Researcher: A cysteine sits among greasy side chains at this site on starch synthase from Eubacteriales. The target is: MKKILFIASEAVPFIKTGGLADVVGSLPKCFDKQYFDVRVMIPKYLCIKESFRNDMKYLNHFYMDYLGQSRYVGILEYVYEGITFYFIDNESYFCGSRPYGDWYCDLEKFAFFSRAALSSLPVIGFQPDVVHCHDWQTGLIPVFLKDKFHEGEFFRNMKSVMTIHNLKFQGVWDVKTIQRLSGLPDYYFTPDKLEAYKDGNMLKGGLVYADAITTVSNTYAEEIKTPVLRRRA

Our starting 74-residue minibinder is: DDDVDDIFSFFEKIFEKFPDAKPIFKSPLKNLKKLAKKIKLSPGTVFSYLLTIVRFYFLLYDDDDDLFDKFLSR

Here is the predicted structure of the unmutated complex.
Amino acid sequence: MKKILFIASEAVPFIKTGGLADVVGSLPKCFDKQYFDVRVMIPKYLCIKESFRNDMKYLNHFYMDYLGQSRYVGILEYVYEGITFYFIDNESYFCGSRPYGDWYCDLEKFAFFSRAALSSLPVIGFQPDVVHCHDWQTGLIPVFLKDKFHEGEFFRNMKSVMTIHNLKFQGVWDVKTIQRLSGLPDYYFTPDKLEAYKDGNMLKGGLVYADAITTVSNTYAEEIKTPVLRRRA
Amino acid sequence: DDDVDDIFSFFEKIFEKFPDAKPIFKSPLKNLKKLAKKIKLSPGTVFSYLLTIVRFYFLLYDDDDDLFDKFLSR
């Protein structure tokens, strides 16, 4: 049985601002449970309905060095309609009245989330065969996998898939800032990797390093062909 | 809906050409038919979901990327 982990910024029924949440919350149920174990991981936003938050089961926590500080990472579980959902908890990052806000704060929040999501997997003992990343918020995950995570046996054979729901948002800032927020070395900031037009681009990083790419419409991928996004879904 | 039914028929015809994959997609086709009716998925969304499930099958259970490209070239 192959294991798939959807890693995203939103999922119904817990949190939704757009169509990404509908896909992440509904597509897992379509897989044949005889062949696939499909689970979902999103942030534990404080703005998630209190009745859901009260029923989440604490699994474990750990501390992760991020931006020169030791950061708490909590992991909780909620089984909804036969699908296991994991929640990454850090109330300094996920305490807002909505999932998205200030652009710079969002870049830091989802760079943290991307690294914390991968780092949490050995702690809970779930080893997916593939992580399914969604838009720029999880764009650093395929890069982190190929960077250092694949050096460890737990992650060595783990694959990544990127799905693009909205190309309008790409996680873009100057190279220096994206490099600092990601913790990635200079090597990754060239035009064939994360750099685009003298900026760092988180979505581009995910698309370059993912083992496969999908879109909401596979024919749409041909119509939006650019050097960074020239992959068939 | 006729457009949704056309998409299911399209994938069923393709799966006849891939007999090793055909049994594996029996349950996903059934599950997606139920889901599409329940939450009224658009034909484009149904197509995208099926193609995504197909992509994951070839990625994880079959290493032949050429076979997936042949699947898409239809």

Modeller: All structures and outcomes here come from computation, not experiment. The binder's second and third helices cover that cysteine, target Cys30, and the neighbouring helix and strand surfaces.

Researcher: If the binder carried Asn31Gly + Tyr49Arg + Thr52Ile + Leu59Asn, would its binding get stronger?

Modeller: No, it is predicted to weaken greatly, with no reliable placement. Binder Tyr49, in the third helix, lay against target Val23 and Leu27 and hydrogen-bonded to Ser26. Arginine may suit that greasy patch poorly, but four mutations share the blame.

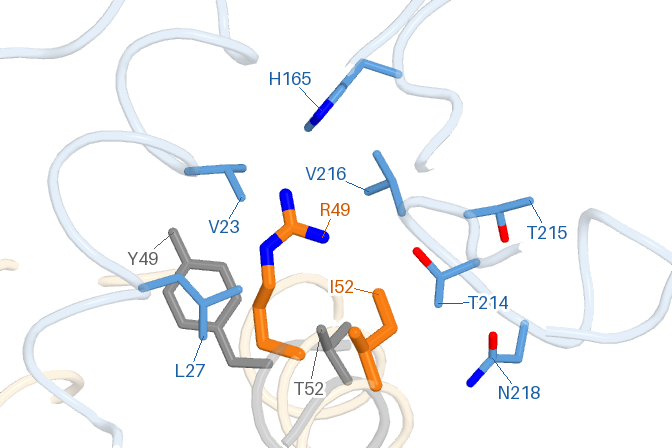
Tyr49Arg + Thr52Ile overlaid on the earlier pose near target Val23, Leu27 and Thr214, with old side chains gray, new ones orange and target residues blue. The close-ups each come from a single predicted structure, whose polar contacts are dashed; the text counts only contacts that most of the models share.

Researcher: Claim: Ile24Val + Leu59Ala and the running best bind about equally. True or false?

Modeller: False; the variant is predicted to bind worse. Binder Leu59 rested on target Lys159 with a backbone hydrogen bond, whereas alanine only grazes it. Binder position 24 trades target Tyr35 for Phe36. The pose shifts and binder Tyr49 loses its hydrogen bond, perhaps because the smaller side chains give less support.

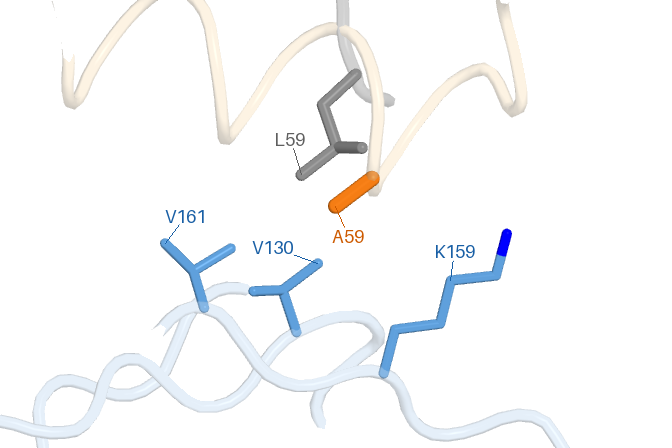
Leu59Ala beside target Val130, Lys159 and Val161.

Researcher: True or false: Asn31Asp + Tyr49Val + Leu60Val + Phe68Leu would cost the binder some binding.

Modeller: True, the predicted loss is large, and the pose becomes uncertain. Binder Leu60 had touched target Lys2, Ile4, Phe36, Asp129 and Val130. Valine is shorter, and at 49 it lacks tyrosine's ring and hydroxyl, though no mutation is isolated.

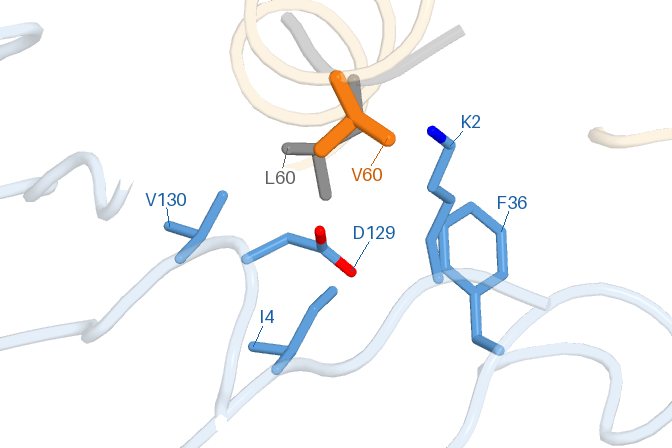
Leu60Val near target Lys2, Ile4, Phe36 and Val130.

Researcher: Would Asn31Tyr + Ile39Asn + Tyr49Leu + Leu60Glu strengthen binding?

Modeller: No, predicted binding falls sharply, again without a trustworthy pose. Leucine cannot replace binder Tyr49's hydrogen bond, and glutamate would bring charge near target Ile4 and Asp129. Either could contribute.

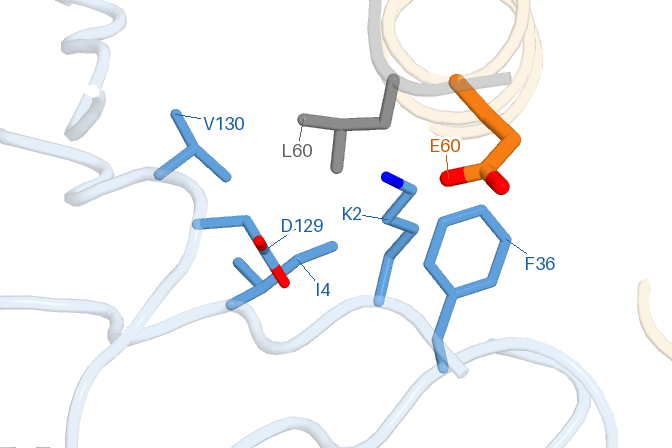
Leu60Glu overlaid on the earlier pose near target Lys2, Ile4 and Asp129.

Researcher: Do Ile24Tyr + Phe56Ile + Phe58Ile + Leu60Ala and the running best bind about equally?

Modeller: No, the variant is predicted to bind better and becomes the running best. Binder Tyr24 keeps contact with target Tyr35, and Ile56 retains target Ile4, Phe31 and His132. Binder Ala60 touches less but gains a backbone hydrogen bond to target Lys2, while position 58 stays off the interface. Smaller side chains may let the third helix settle against the target's strands.

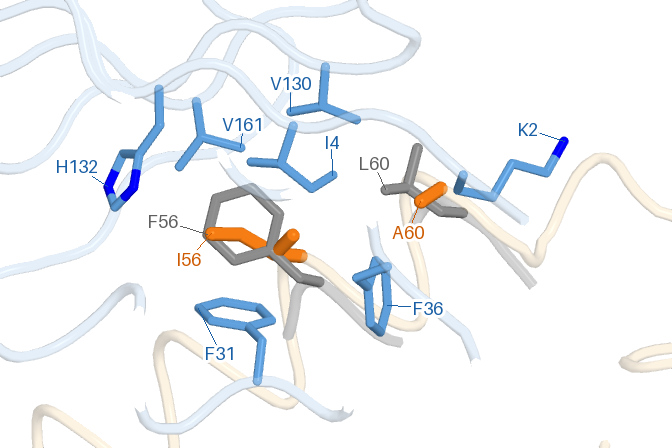
Phe56Ile + Leu60Ala near target Lys2, Ile4, Phe31 and His132.

Researcher: True or false: Ser27Leu + Leu32Asp + Tyr49Ala + Asp63Ser would cost binding.

Modeller: True, the modelled loss is severe, and no dependable pose remains. Alanine removes binder Tyr49's ring, and aspartate puts charge where binder Leu32 covered target Cys30. Both plausibly strip away hydrophobic contact.

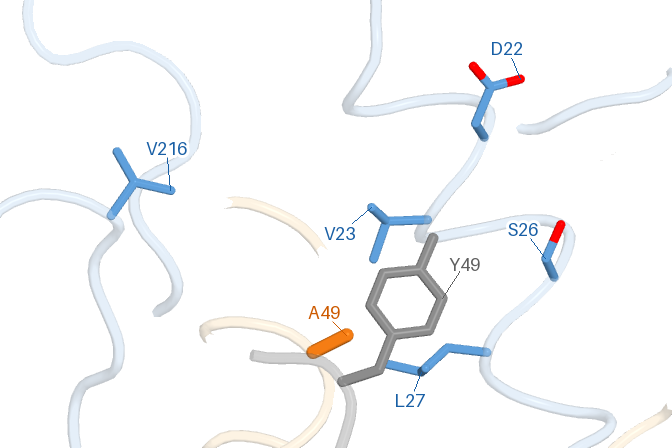
Tyr49Ala near target Val23, Ser26 and Leu27.

Researcher: With Pro28Ser + Thr52Ile, would binding get stronger?

Modeller: Yes, it is predicted to, and both are carried forward. In the binder's second helix, Pro28 merely touched target Asp32; serine hydrogen-bonds to the backbone of target Cys30 and Asp32. Binder Ile52 keeps target Leu27 and adds Thr214. Thr52Ile also appeared in the first variant, so a combination's outcome says little about each member.

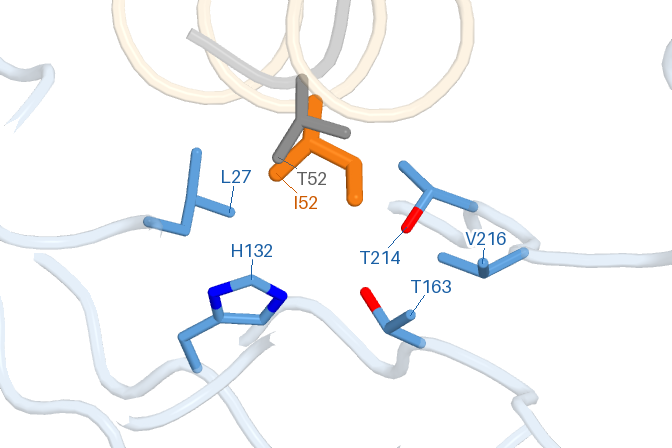
Thr52Ile near target Leu27 and Thr214.

Researcher: Claim: Leu59His + Tyr61Trp binds about as well as the running best.

Modeller: False; its predicted binding is far worse. Binder His59 gives up target Val130 and Lys159, touching Asp211 and Ala212. Binder Trp61 loses tyrosine's hydrogen bonds to the backbone of target Lys2 and Tyr35. A new salt bridge from binder Asp62 to target Lys159 apparently cannot compensate.

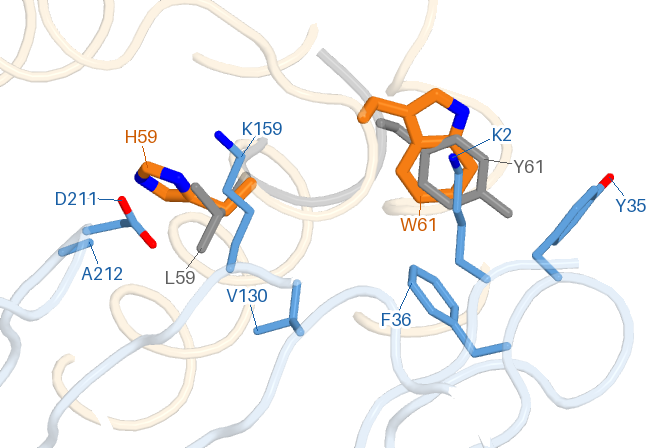
Leu59His + Tyr61Trp near target Lys2, Tyr35, Lys159 and Asp211.

Researcher: Would Leu32Val + Ile52Leu + Ile56Val + Leu72Phe cost any binding?

Modeller: No, predicted binding stays about the same, so the running best stands. Binder positions 32 and 52 keep their partners, 56 trades target His132 for Phe36, and 72 makes no lasting contact. Binder Ser28 loses its hydrogen bonds while Tyr24 gains contacts. Similar hydrophobic side chains seem tolerated here.

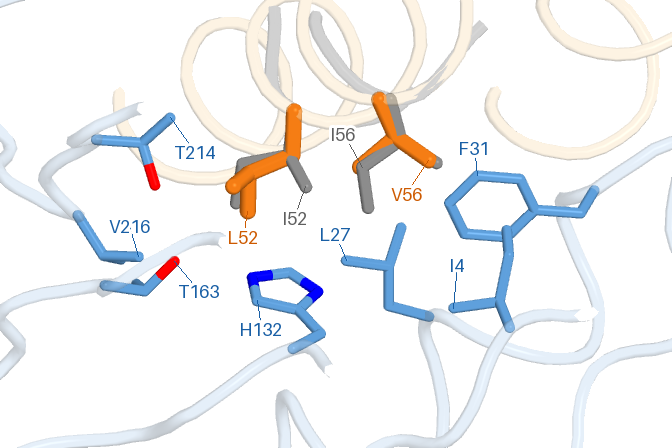
Ile56Val + Ile52Leu near target Ile4, Leu27, Phe31 and Thr214.

Researcher: If the binder carried Asn31Leu + Gly44Ser, would it bind more strongly?

Modeller: Yes, the prediction improves, making this the running best. Binder Asn31 touched target Cys30; leucine also reaches Asp32, and binder Tyr24 and Leu35 gain contacts. Leucine may cover the cysteine better. Ser44 only brushes the target, though replacing glycine could steady the third helix.

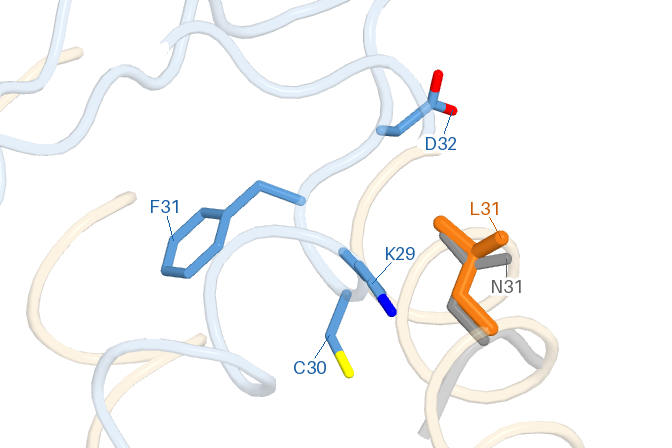
Asn31Leu beside target Cys30 and Asp32.

Researcher: True or false: Ser27Ala + Leu31Ile and the running best bind about equally.

Modeller: False; the variant is expected to bind worse. Alanine cannot make binder Ser27's hydrogen bond to target Asp32. Isoleucine keeps leucine's partners, but binder Leu35 loses target Cys30. The missing hydroxyl or the different branching could be responsible.

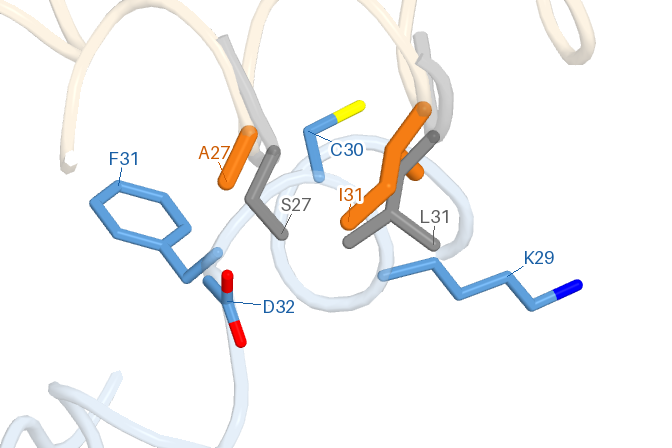
Leu31Ile + Ser27Ala near target Cys30 and Asp32.

Researcher: True or false: Leu51Val + Arg55Lys + Tyr57Ile + Asp65Leu would cost binding.

Modeller: False; it gains predicted binding and becomes the running best. Binder Lys55 keeps arginine's contacts and hydrogen-bonds to the backbone of target Ile213. Binder Ile57 adds target Phe31 to Phe36, Leu65 in the fourth helix newly meets target Ala212, and Val51 skims target Thr214. Extra hydrophobic contact may help, but the pose shifts too, so credit is shared.

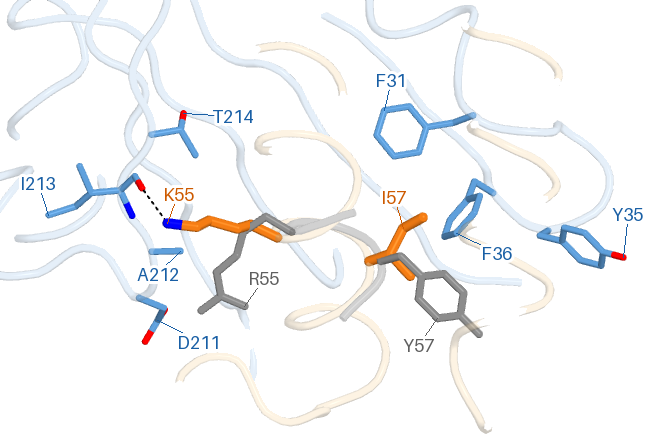
Arg55Lys + Tyr57Ile near target Phe31, Phe36 and Ile213.

Researcher: Would Ser44Glu + Ile53Leu make binding stronger?

Modeller: No, it is predicted to weaken instead. Binder position 53 still touches target Leu27, Cys30 and Phe31, and 44 remains peripheral. Small gains and losses occur elsewhere, so the contacts offer no clear explanation.

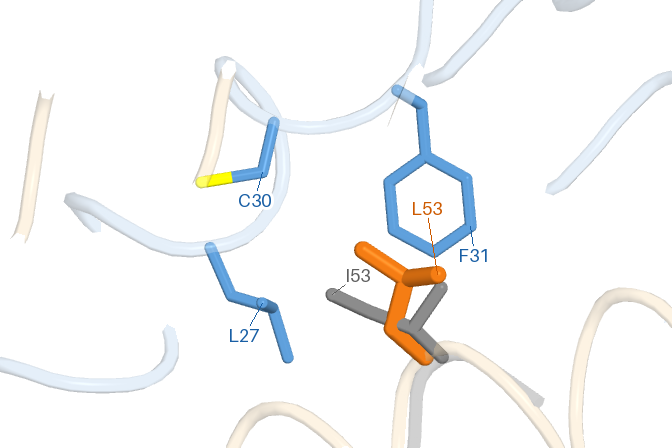
Ile53Leu against target Leu27, Cys30 and Phe31.

Researcher: Claim: Leu32Trp + Ser44Thr + Val51Gln + Ile52His binds about as well as the running best.

Modeller: False; computed binding is far worse. Binder His52 adds contacts, including a hydrogen bond to target Thr214, but burying a polar ring beside target Leu27 may be costly. Binder Trp32 still touches target Cys30, yet its bulk may explain why binder Ser27, Ser28 and Leu31 lose contacts. Positions 44 and 51 contribute little contact.

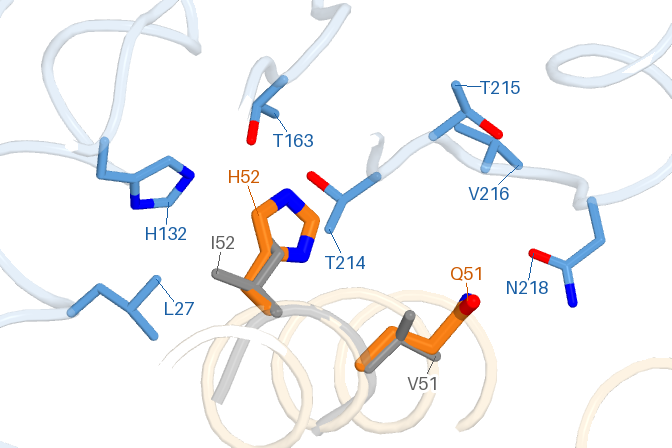
Ile52His + Val51Gln near target Leu27, His132 and Thr214.

Researcher: Would Ser27Leu + Tyr49Val + Ile52Tyr + Lys55Pro cost binding?

Modeller: Yes, the predicted loss is large, with no credible placement. Binder Ser27, Tyr49 and Lys55 all give up hydrogen-bonding side chains. Tyrosine may crowd position 52, and proline probably disrupts the third helix.

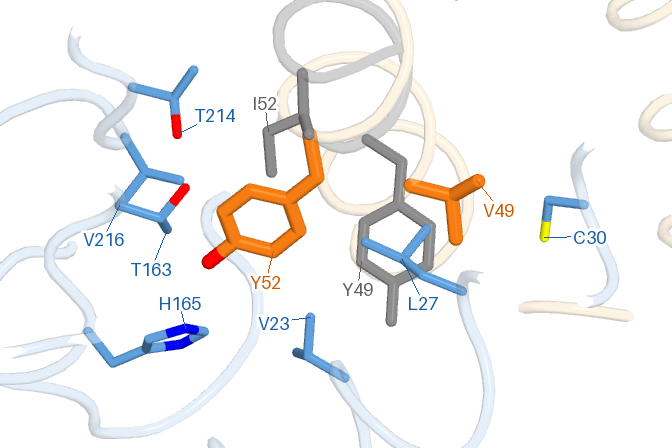
Ile52Tyr + Tyr49Val near target Val23, Leu27 and Thr214.

Researcher: Which design is best overall?

Modeller: The one completed by Leu51Val + Arg55Lys + Tyr57Ile + Asp65Leu, predicted to bind far better than the start, with a confidently modelled interface: DDDVDDIFSFFEKIFEKFPDAKPYFKSSLKLLKKLAKKIKLSPSTVFSYLVIIVKIIILAYDDDLDLFDKFLSR

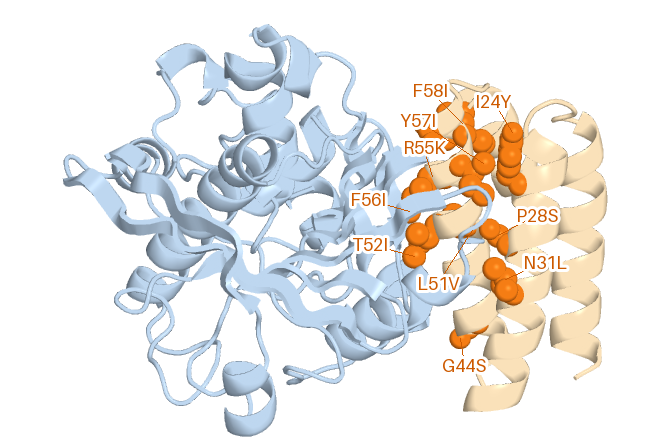
The final complex, target pale blue and binder pale orange, with side chains that differ from the start as orange spheres.

Researcher: What does this target want from a binder?

Modeller: The predictions favor medium aliphatic side chains at binder positions 52, 53, 56 and 57, covering target Ile4, Leu27, Phe31 and Phe36, with leucines at 31, 32 and 35 around target Cys30. Keep binder Tyr49: every variant replacing it loses a reliable pose, though always alongside other mutations. Hydrogen bonds from binder Ser27, Ser28, Lys55 and the backbone of the small Ala60 surround this core, while Tyr24, Leu59, Tyr61 and Leu65 cover its edges. The predictions, all from combined mutations, advise against bulky rings at 52, charge or bulk at 32, small or polar replacements at 59, and proline in the middle of the third helix.